Q: The target is a UspA domain-containing protein from Actiniaria: MATESQQDTKYEKRRVLLAIDHSEHSMRAFEWYFENIHRDDNLLMLVHSQELPPIFIPPDAFGTTLYNEWLAEAKKASLQSKKLLEGFERMCKERHCECEKHLLEGDNPGPAIIKLIKKSKPNYVVIGSRGQSMVRRTVMGSVSDFIIHHAHVPVCISPP

The starting minibinder is: MSSKERRKELRKAIRQLRKARRALRIYERLMETPEDSIEYLGARRLYRYTRARAEAILERIAELRAQQ

A model of the two together, with the target as the first chain:
């Protein structure tokens, strides 16, 4: 029994990391991936890095009220991020694609994604492009740029 | 700065230091959660900011006492 379980984990699927956010560029990257490079034996790692909300400390304020207000805001953002990942997971399910959800929460979105890449060693990474037109900007611009410069695996950039 | 103004500022600084030290104890207890939790990360950030403020207040107290 234990030997069979260990053998099953030795033959893991090919892993592709897709970085997503709330922008339409993530939906385009998702669609582009399935249209152009997806394979049936791929496992899609859906990754979102949620930056923690800032803490504003008034000059004379201390104590648990400040923490509790911050925590409520942080948990609300976390719930929204979980719903984002669930939405993409449902779309993977519709396409019969095995996937994993990864919510990263911290102060440094780019470095958090790089840390996950180093730990999980995906075969390649898919990211959305930064909007180049004057009428469009992407939230993933600075994070995408960081991944391009620091990833030690192939990076595919979906078209705008 | 007059002697009266200095004493007023000193009392204010001491009050603020006491408040900061109480907050630090609270944040230390909140940091008894898993280090990858939102709870811990928030408490750690507040602890670091409050500790820096307490150190600045201590320095201000020393300055006010030295103005004799």
């Amino acid at each position: 029994m234990a030997t069979e379980s260990q053998q099953d984990t030795k033959y893991e699927k090919r892993r592709v990391l897709l970085a997503i956010d709330h922008s339409e560029h993530s939906m385009r990257a998702f669609e582009w991936y399935f249209e152009n490079i997806h394979r049936d034996d791929n496992l899609l790692m859906l990754v979102h890095s949620q930056e923690l909300p800032p803490i504003f400390i008034p000059p004379d304020a201390f104590g648990t009220t400040l923490y509790n207000e911050w925590l409520a805001e942080a948990k609300k953002a976390s719930l929204q991020s979980k719903k984002l990942l669930e939405g993409f997971e449902r779309m993977c399910k519709e396409r019969h694609c095995e996937c994993e959800k990864h919510l990263l929460e911290g102060d440094n979105p780019g470095p958090a994604i790089i840390k996950l890449i180093k730990k999980s060693k995906p075969n390649y990474v898919v990211i959305g492009s930064r909007g180049q037109s004057m009428v469009r900007r992407t939230v993933m611009g600075s994070v995408s740029d960081f991944i391009i410069h620091h990833a030690h695996v192939p990076v595919c950039i979906s078209p705008p | 700065m007059s002697s009266k103004e200095r004493r007023k500022e000193l009392r204010k600084a001491i009050r603020q230091l006491r408040k900061a030290r109480r907050a630090l104890r609270i944040y230390e207890r909140l940091m008894e959660t898993p280090e990858d939790s939102i709870e811990y990360l928030g408490a750690r950030r507040l602890y670091r900011y409050t500790r820096a403020r307490a150190e600045a207040i201590l320095e201000r107290i020393a300055e006010l006492r030295a103005q004799q």

A: All structures and binding changes here are computed predictions, not laboratory measurements.

Q: If the binder carried Tyr27Thr, Ile38His and Tyr49Leu, would it bind more strongly?

A: No, it is predicted to bind more weakly, so the starting design remains the incumbent. Binder Tyr27 hydrogen-bonds to the backbone of target Gly63, Ile38 rests against target Trp70 and Glu105, and Tyr49 meets target Ile57. The variant cannot be placed reliably on the target, so no single substitution can be blamed.

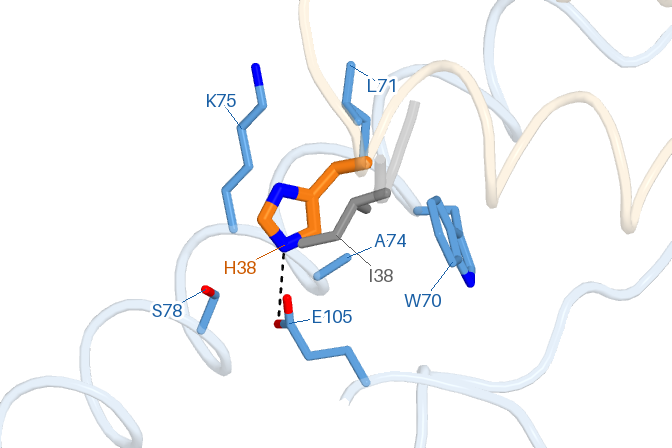
Ile38His, with the old side chain gray, the new one orange, and target residues including Trp70 and Glu105 blue. Here and below, any dashes link polar atoms that lie close in one sampled model; a bond that most other predictions lack is treated as absent in the text.

Q: How does Glu39Phe with Arg45Lys compare with the incumbent?

A: Its predicted affinity falls short. Binder Glu39 and Arg45 form salt bridges with target Lys75 and Asp107, respectively. Phenylalanine cannot keep the first, and the shorter lysine may strain the second, but the variant's binding geometry is too uncertain to tell.

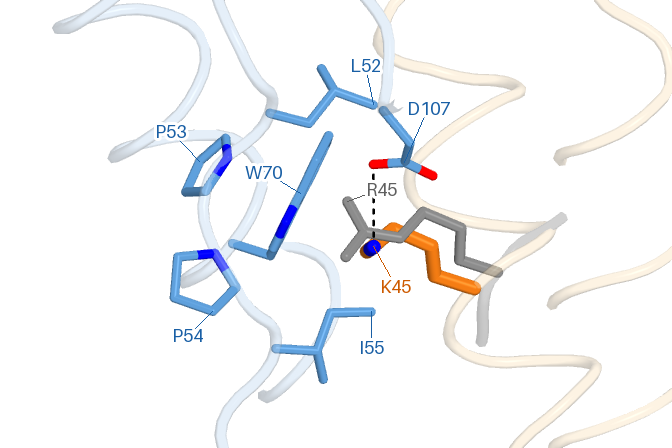
Arg45Lys near target Pro53, Ile55 and Asp107.

Q: Could Ala23Trp weaken the interaction?

A: Yes, the prediction is that it does. In the binder's first helix, Ala23 sits against target Phe62. Tryptophan also reaches target Gly63 and Thr64, but binder Ile26 loses target Thr64 and binder Leu46 loses target Leu66. The bulky ring probably disrupts the surrounding fit.

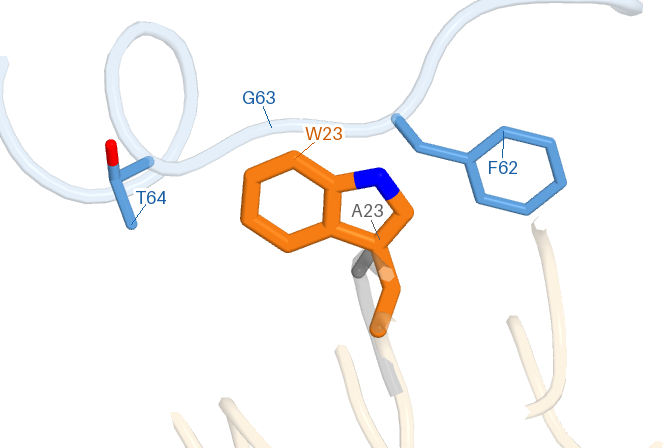
Ala23Trp beside target Phe62, Gly63 and Thr64.

Q: Does Ala20Leu with Glu39Arg improve binding, or is it a liability?

A: It is a large predicted liability, and no reliable bound arrangement emerges. Leucine may crowd target Phe62, which binder Ala20 touches, while arginine would put a positive charge near target Lys75. Either or both could be responsible.

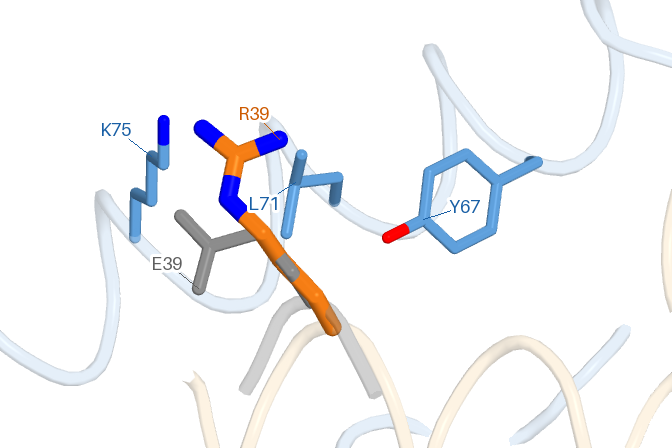
Glu39Arg with target Tyr67, Leu71 and Lys75.

Q: Explain what Gln16Asn, Tyr27Phe and Ile38Leu do together.

A: They enhance predicted binding, and this design becomes the incumbent. Asn16 settles against target Phe62, which glutamine only grazes. Leu38, in the second helix, trades target Trp70 for Ala74 and Lys75 while keeping Glu105. Phe27 gives up the hydrogen bond to target Gly63, while binder Arg53 gains one to the backbone of target Ala61. The credit cannot be divided among the substitutions.

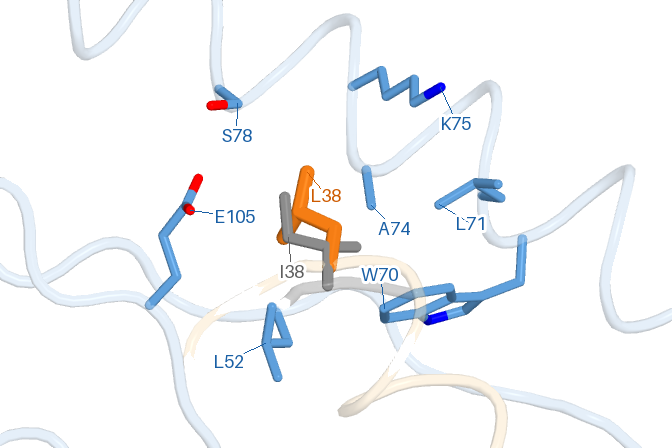
Ile38Leu among target Trp70, Ala74, Lys75 and Glu105.

Q: If this incumbent carried Glu39Gln, would binding get stronger?

A: No, modelled binding weakens sharply. Glutamine keeps the backbone hydrogen bond to target Tyr67 and the contact with target Leu71, but loses the salt bridge to target Lys75. A new hydrogen bond from binder Ser37 to target Glu105 does not compensate. Since glutamine and glutamate are so alike in shape, the charge is probably what matters.

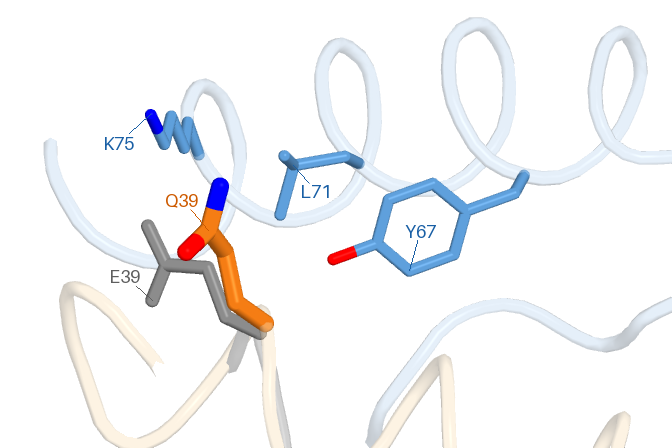
Glu39Gln beside target Tyr67, Leu71 and Lys75.

Q: How does Leu41Ile with Glu59Ala compare in affinity?

A: It is predicted to match the incumbent closely, and neither substitution is kept. Both leucine and isoleucine at binder position 41 lie against target Leu52, while position 59 has no lasting contact with the target in either form.

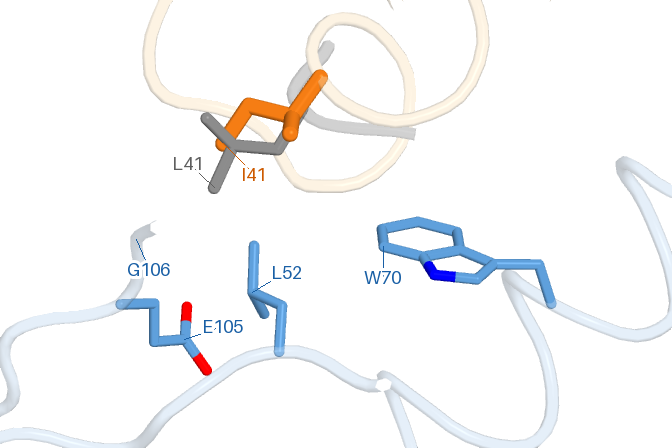
Leu41Ile near target Leu52 and Trp70.

Q: Could Ile26Val weaken the interaction?

A: Unlikely; computed binding stays similar, and the incumbent stands. Valine still reaches target Thr64, so isoleucine's extra carbon seems to add little.

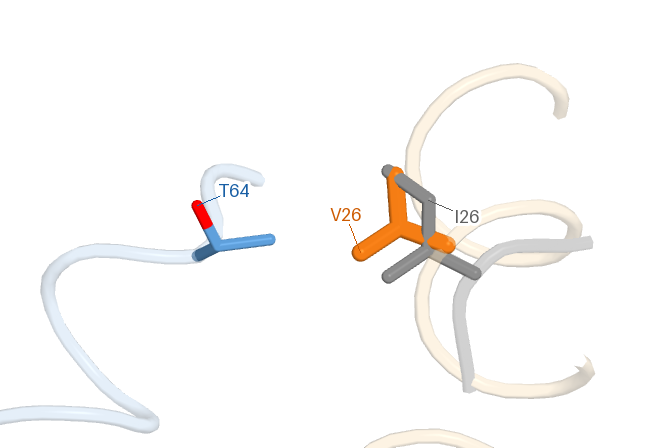
Ile26Val next to target Thr64.

Q: Is Lys19Val an improvement or a liability?

A: A liability, by the prediction. Both side chains touch target Phe62, and binder Thr50 even gains a contact with that ring, so the contacts do not explain the decline.

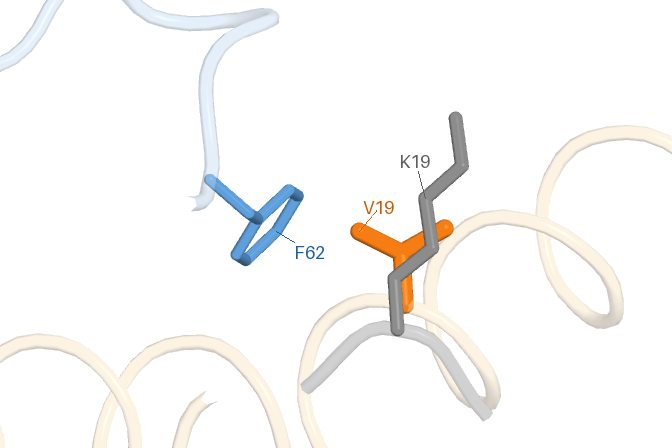
Lys19Val next to target Phe62.

Q: Explain what Leu46Phe does to binding.

A: It enhances modelled binding and joins the incumbent. From the second helix, leucine touches target Ile55, Ile57 and Tyr67; phenylalanine keeps these and adds Leu66 and Trp70. The larger ring probably fills this hydrophobic patch more completely. Elsewhere, binder Phe27 gains target Tyr67 and Arg53 hydrogen-bonds to the backbone of target Pro58, although binder Ala23 loses target Phe62.

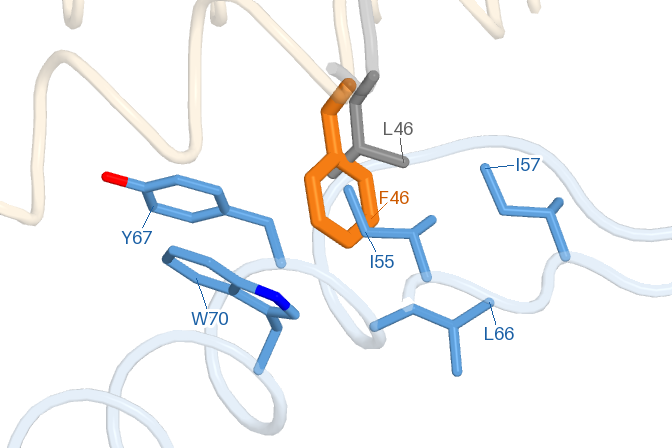
Leu46Phe among target Ile55, Ile57, Leu66, Tyr67 and Trp70.

Q: Would Ile26Val, Leu38Ile and Phe46Leu together make binding stronger?

A: No, it is expected to become far weaker. Leu46 loses target Leu66 and Trp70, Ile38 shifts from target Lys75 toward Trp70 and Leu71, and Val26 keeps target Thr64. Since Ile26Val alone is neutral in an earlier round, the two reversions are the likelier causes.

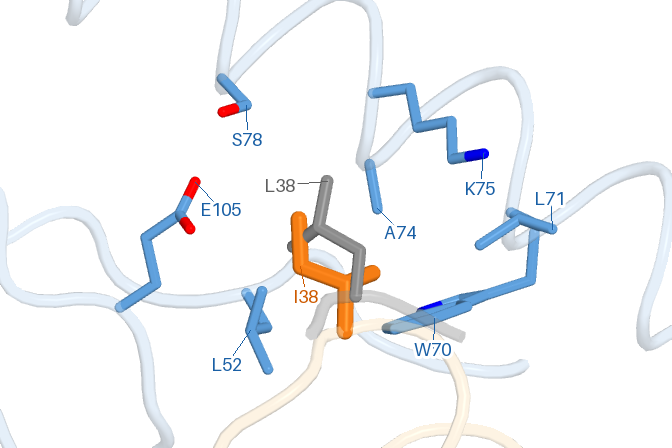
Leu38Ile among target Trp70, Leu71, Ala74, Lys75 and Glu105.

Q: How does Lys19Ala compare with the incumbent?

A: Predicted affinity is about the same, so lysine stays. Alanine still touches target Phe62, suggesting that neither length nor charge is needed here. Valine's poorer result may reflect its branching close to the backbone, which suits a helix less well.

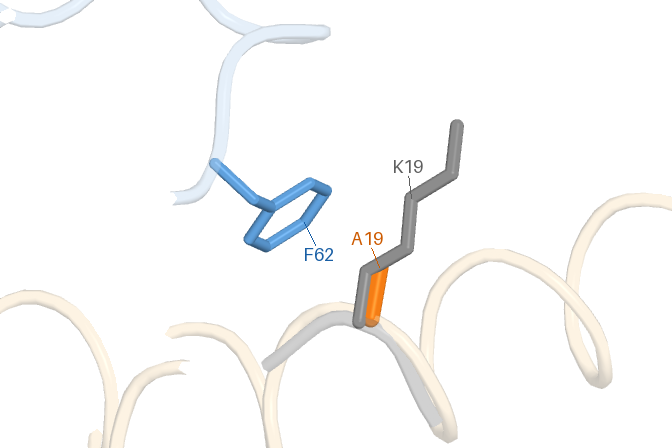
Lys19Ala beside target Phe62.

Q: Could Ile26Gln with Tyr49Ile weaken the interaction?

A: Unlikely; the pair is predicted to strengthen it, and both are carried forward. Gln26 keeps target Thr64, while Ile49 touches target Ile55 as well as Ile57. Binder Arg53 leaves target Ala61 and Phe62 to lie against target Ile57 and hydrogen-bond to its backbone. A closer fit along this loop may explain the gain, though neither substitution is tested alone.

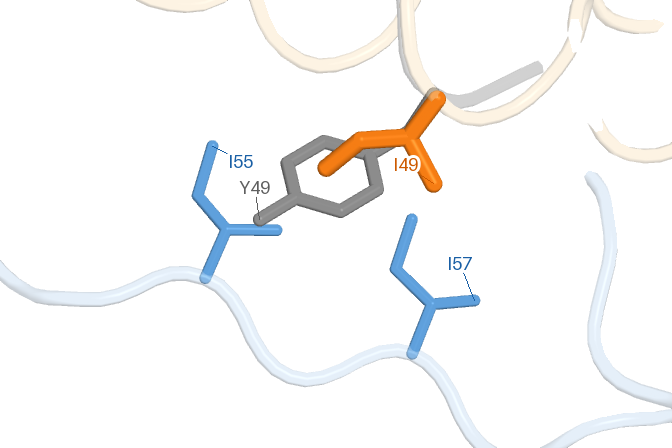
Tyr49Ile with target Ile55 and Ile57.

Q: Do Leu38Asp, Arg53Glu and Ile57Glu in the binder improve binding, or are they a liability?

A: Together they are a severe predicted liability. Asp38 hydrogen-bonds to target Ser78, but gives up leucine's packing and brings a negative charge close to target Glu105. Glu53 touches target Phe62 but cannot donate arginine's hydrogen bonds to the backbone of target Ile57 and Pro58. The binder's own Ile57 only brushes the target, so its replacement may matter less.

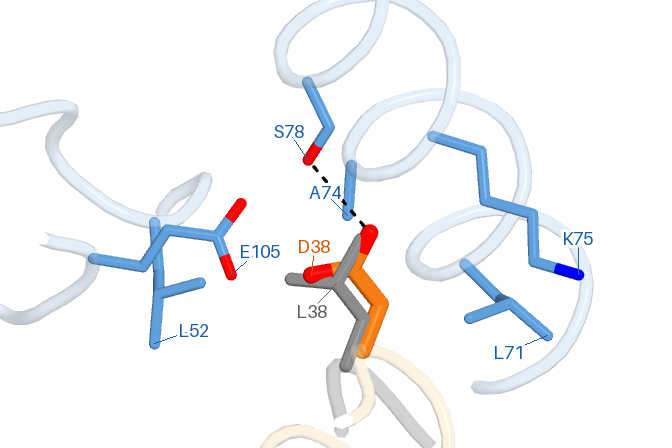
Leu38Asp near target Ala74, Lys75, Ser78 and Glu105.

Q: Explain what Leu30Ala, Glu39Met and Arg53Glu do.

A: They impair computed binding. Ala30 scarcely reaches target Tyr67, which leucine rests against; Met39 loses the salt bridge to target Lys75; and Glu53 again lacks the hydrogen bonds to the target loop. Each loss could contribute.

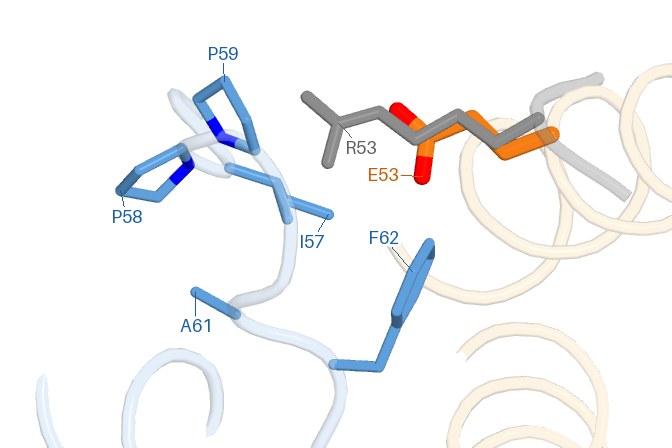
Arg53Glu near target Ile57, Pro58 and Phe62.

Q: If the binder carried Leu38Tyr, would binding get stronger?

A: No, it is predicted to weaken instead. Tyrosine hydrogen-bonds to target Gln50 and Glu105 and adds contacts with Leu52 and Ser78, while losing Lys75. The contacts alone do not explain the decline, though fitting a large polar ring here may cost more than those bonds repay.

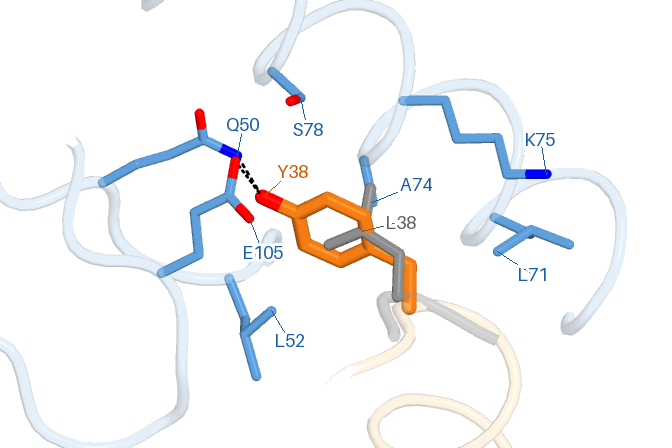
Leu38Tyr among target Gln50, Leu52, Ser78 and Glu105.

Q: How does Phe46Ile compare with the incumbent?

A: Its predicted affinity falls far short. Like leucine, isoleucine reaches target Ile55, Ile57 and Tyr67 but misses Leu66 and Trp70. Binder Asn16 also loses target Phe62. Being hydrophobic is apparently not enough at position 46; the ring's reach seems to matter.

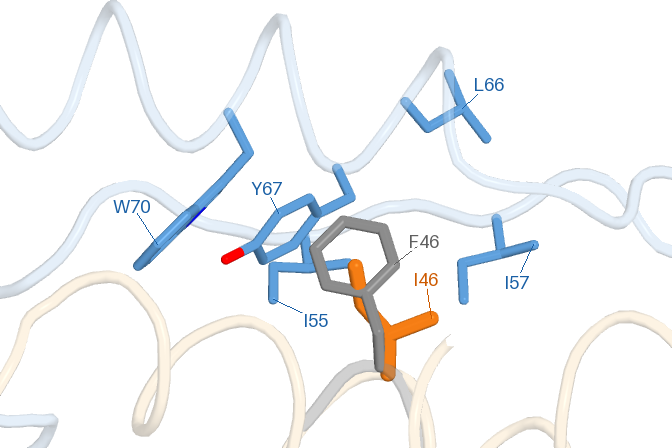
Phe46Ile among target Ile55, Ile57, Leu66, Tyr67 and Trp70.

Q: Which design comes out best overall?

A: The one carrying Gln16Asn, Ile26Gln, Tyr27Phe, Ile38Leu, Leu46Phe and Tyr49Ile. It is predicted to bind far better than the start, with a confidently modelled interface.

Its sequence is: MSSKERRKELRKAIRNLRKARRALRQFERLMETPEDSLEYLGARRFYRITRARAEAILERIAELRAQQ

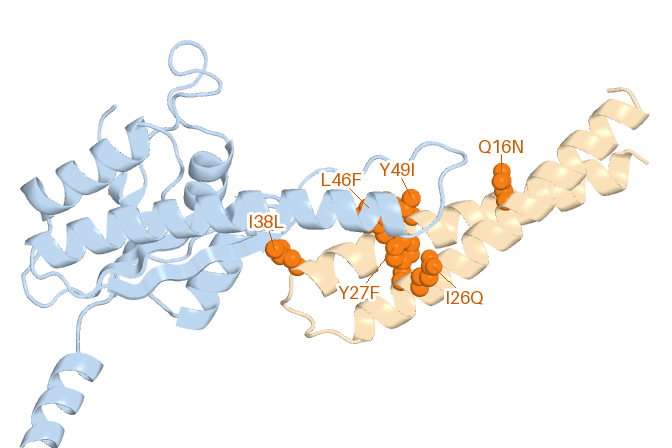
The final complex, with the target pale blue, the binder pale orange, and side chains that differ from the start as orange spheres.

Q: What does this target want from a binder?

A: The predictions favor a hydrophobic center on the binder's second helix, with phenylalanine at 46 spanning target Ile55, Ile57, Leu66, Tyr67 and Trp70, and a negatively charged Glu39 paired with target Lys75. Single substitutions support these two most clearly. They also favor leucine at 38 against target Ala74 and Lys75, isoleucine at 49 against target Ile55 and Ile57, Arg45 paired with target Asp107, and Arg53 donating hydrogen bonds to the target loop's backbone, though that evidence comes mostly from combined substitutions.

On the first helix, the favored design sets Asn16, Lys19 and Ala20 around target Phe62, with Phe27 and Leu30 against target Tyr67. Binder position 26 accepts several side chains. The predictions disfavor smaller aliphatic residues at 46, loss of the charge at 39, tryptophan at 23, valine at 19, and tyrosine or probably aspartate at 38.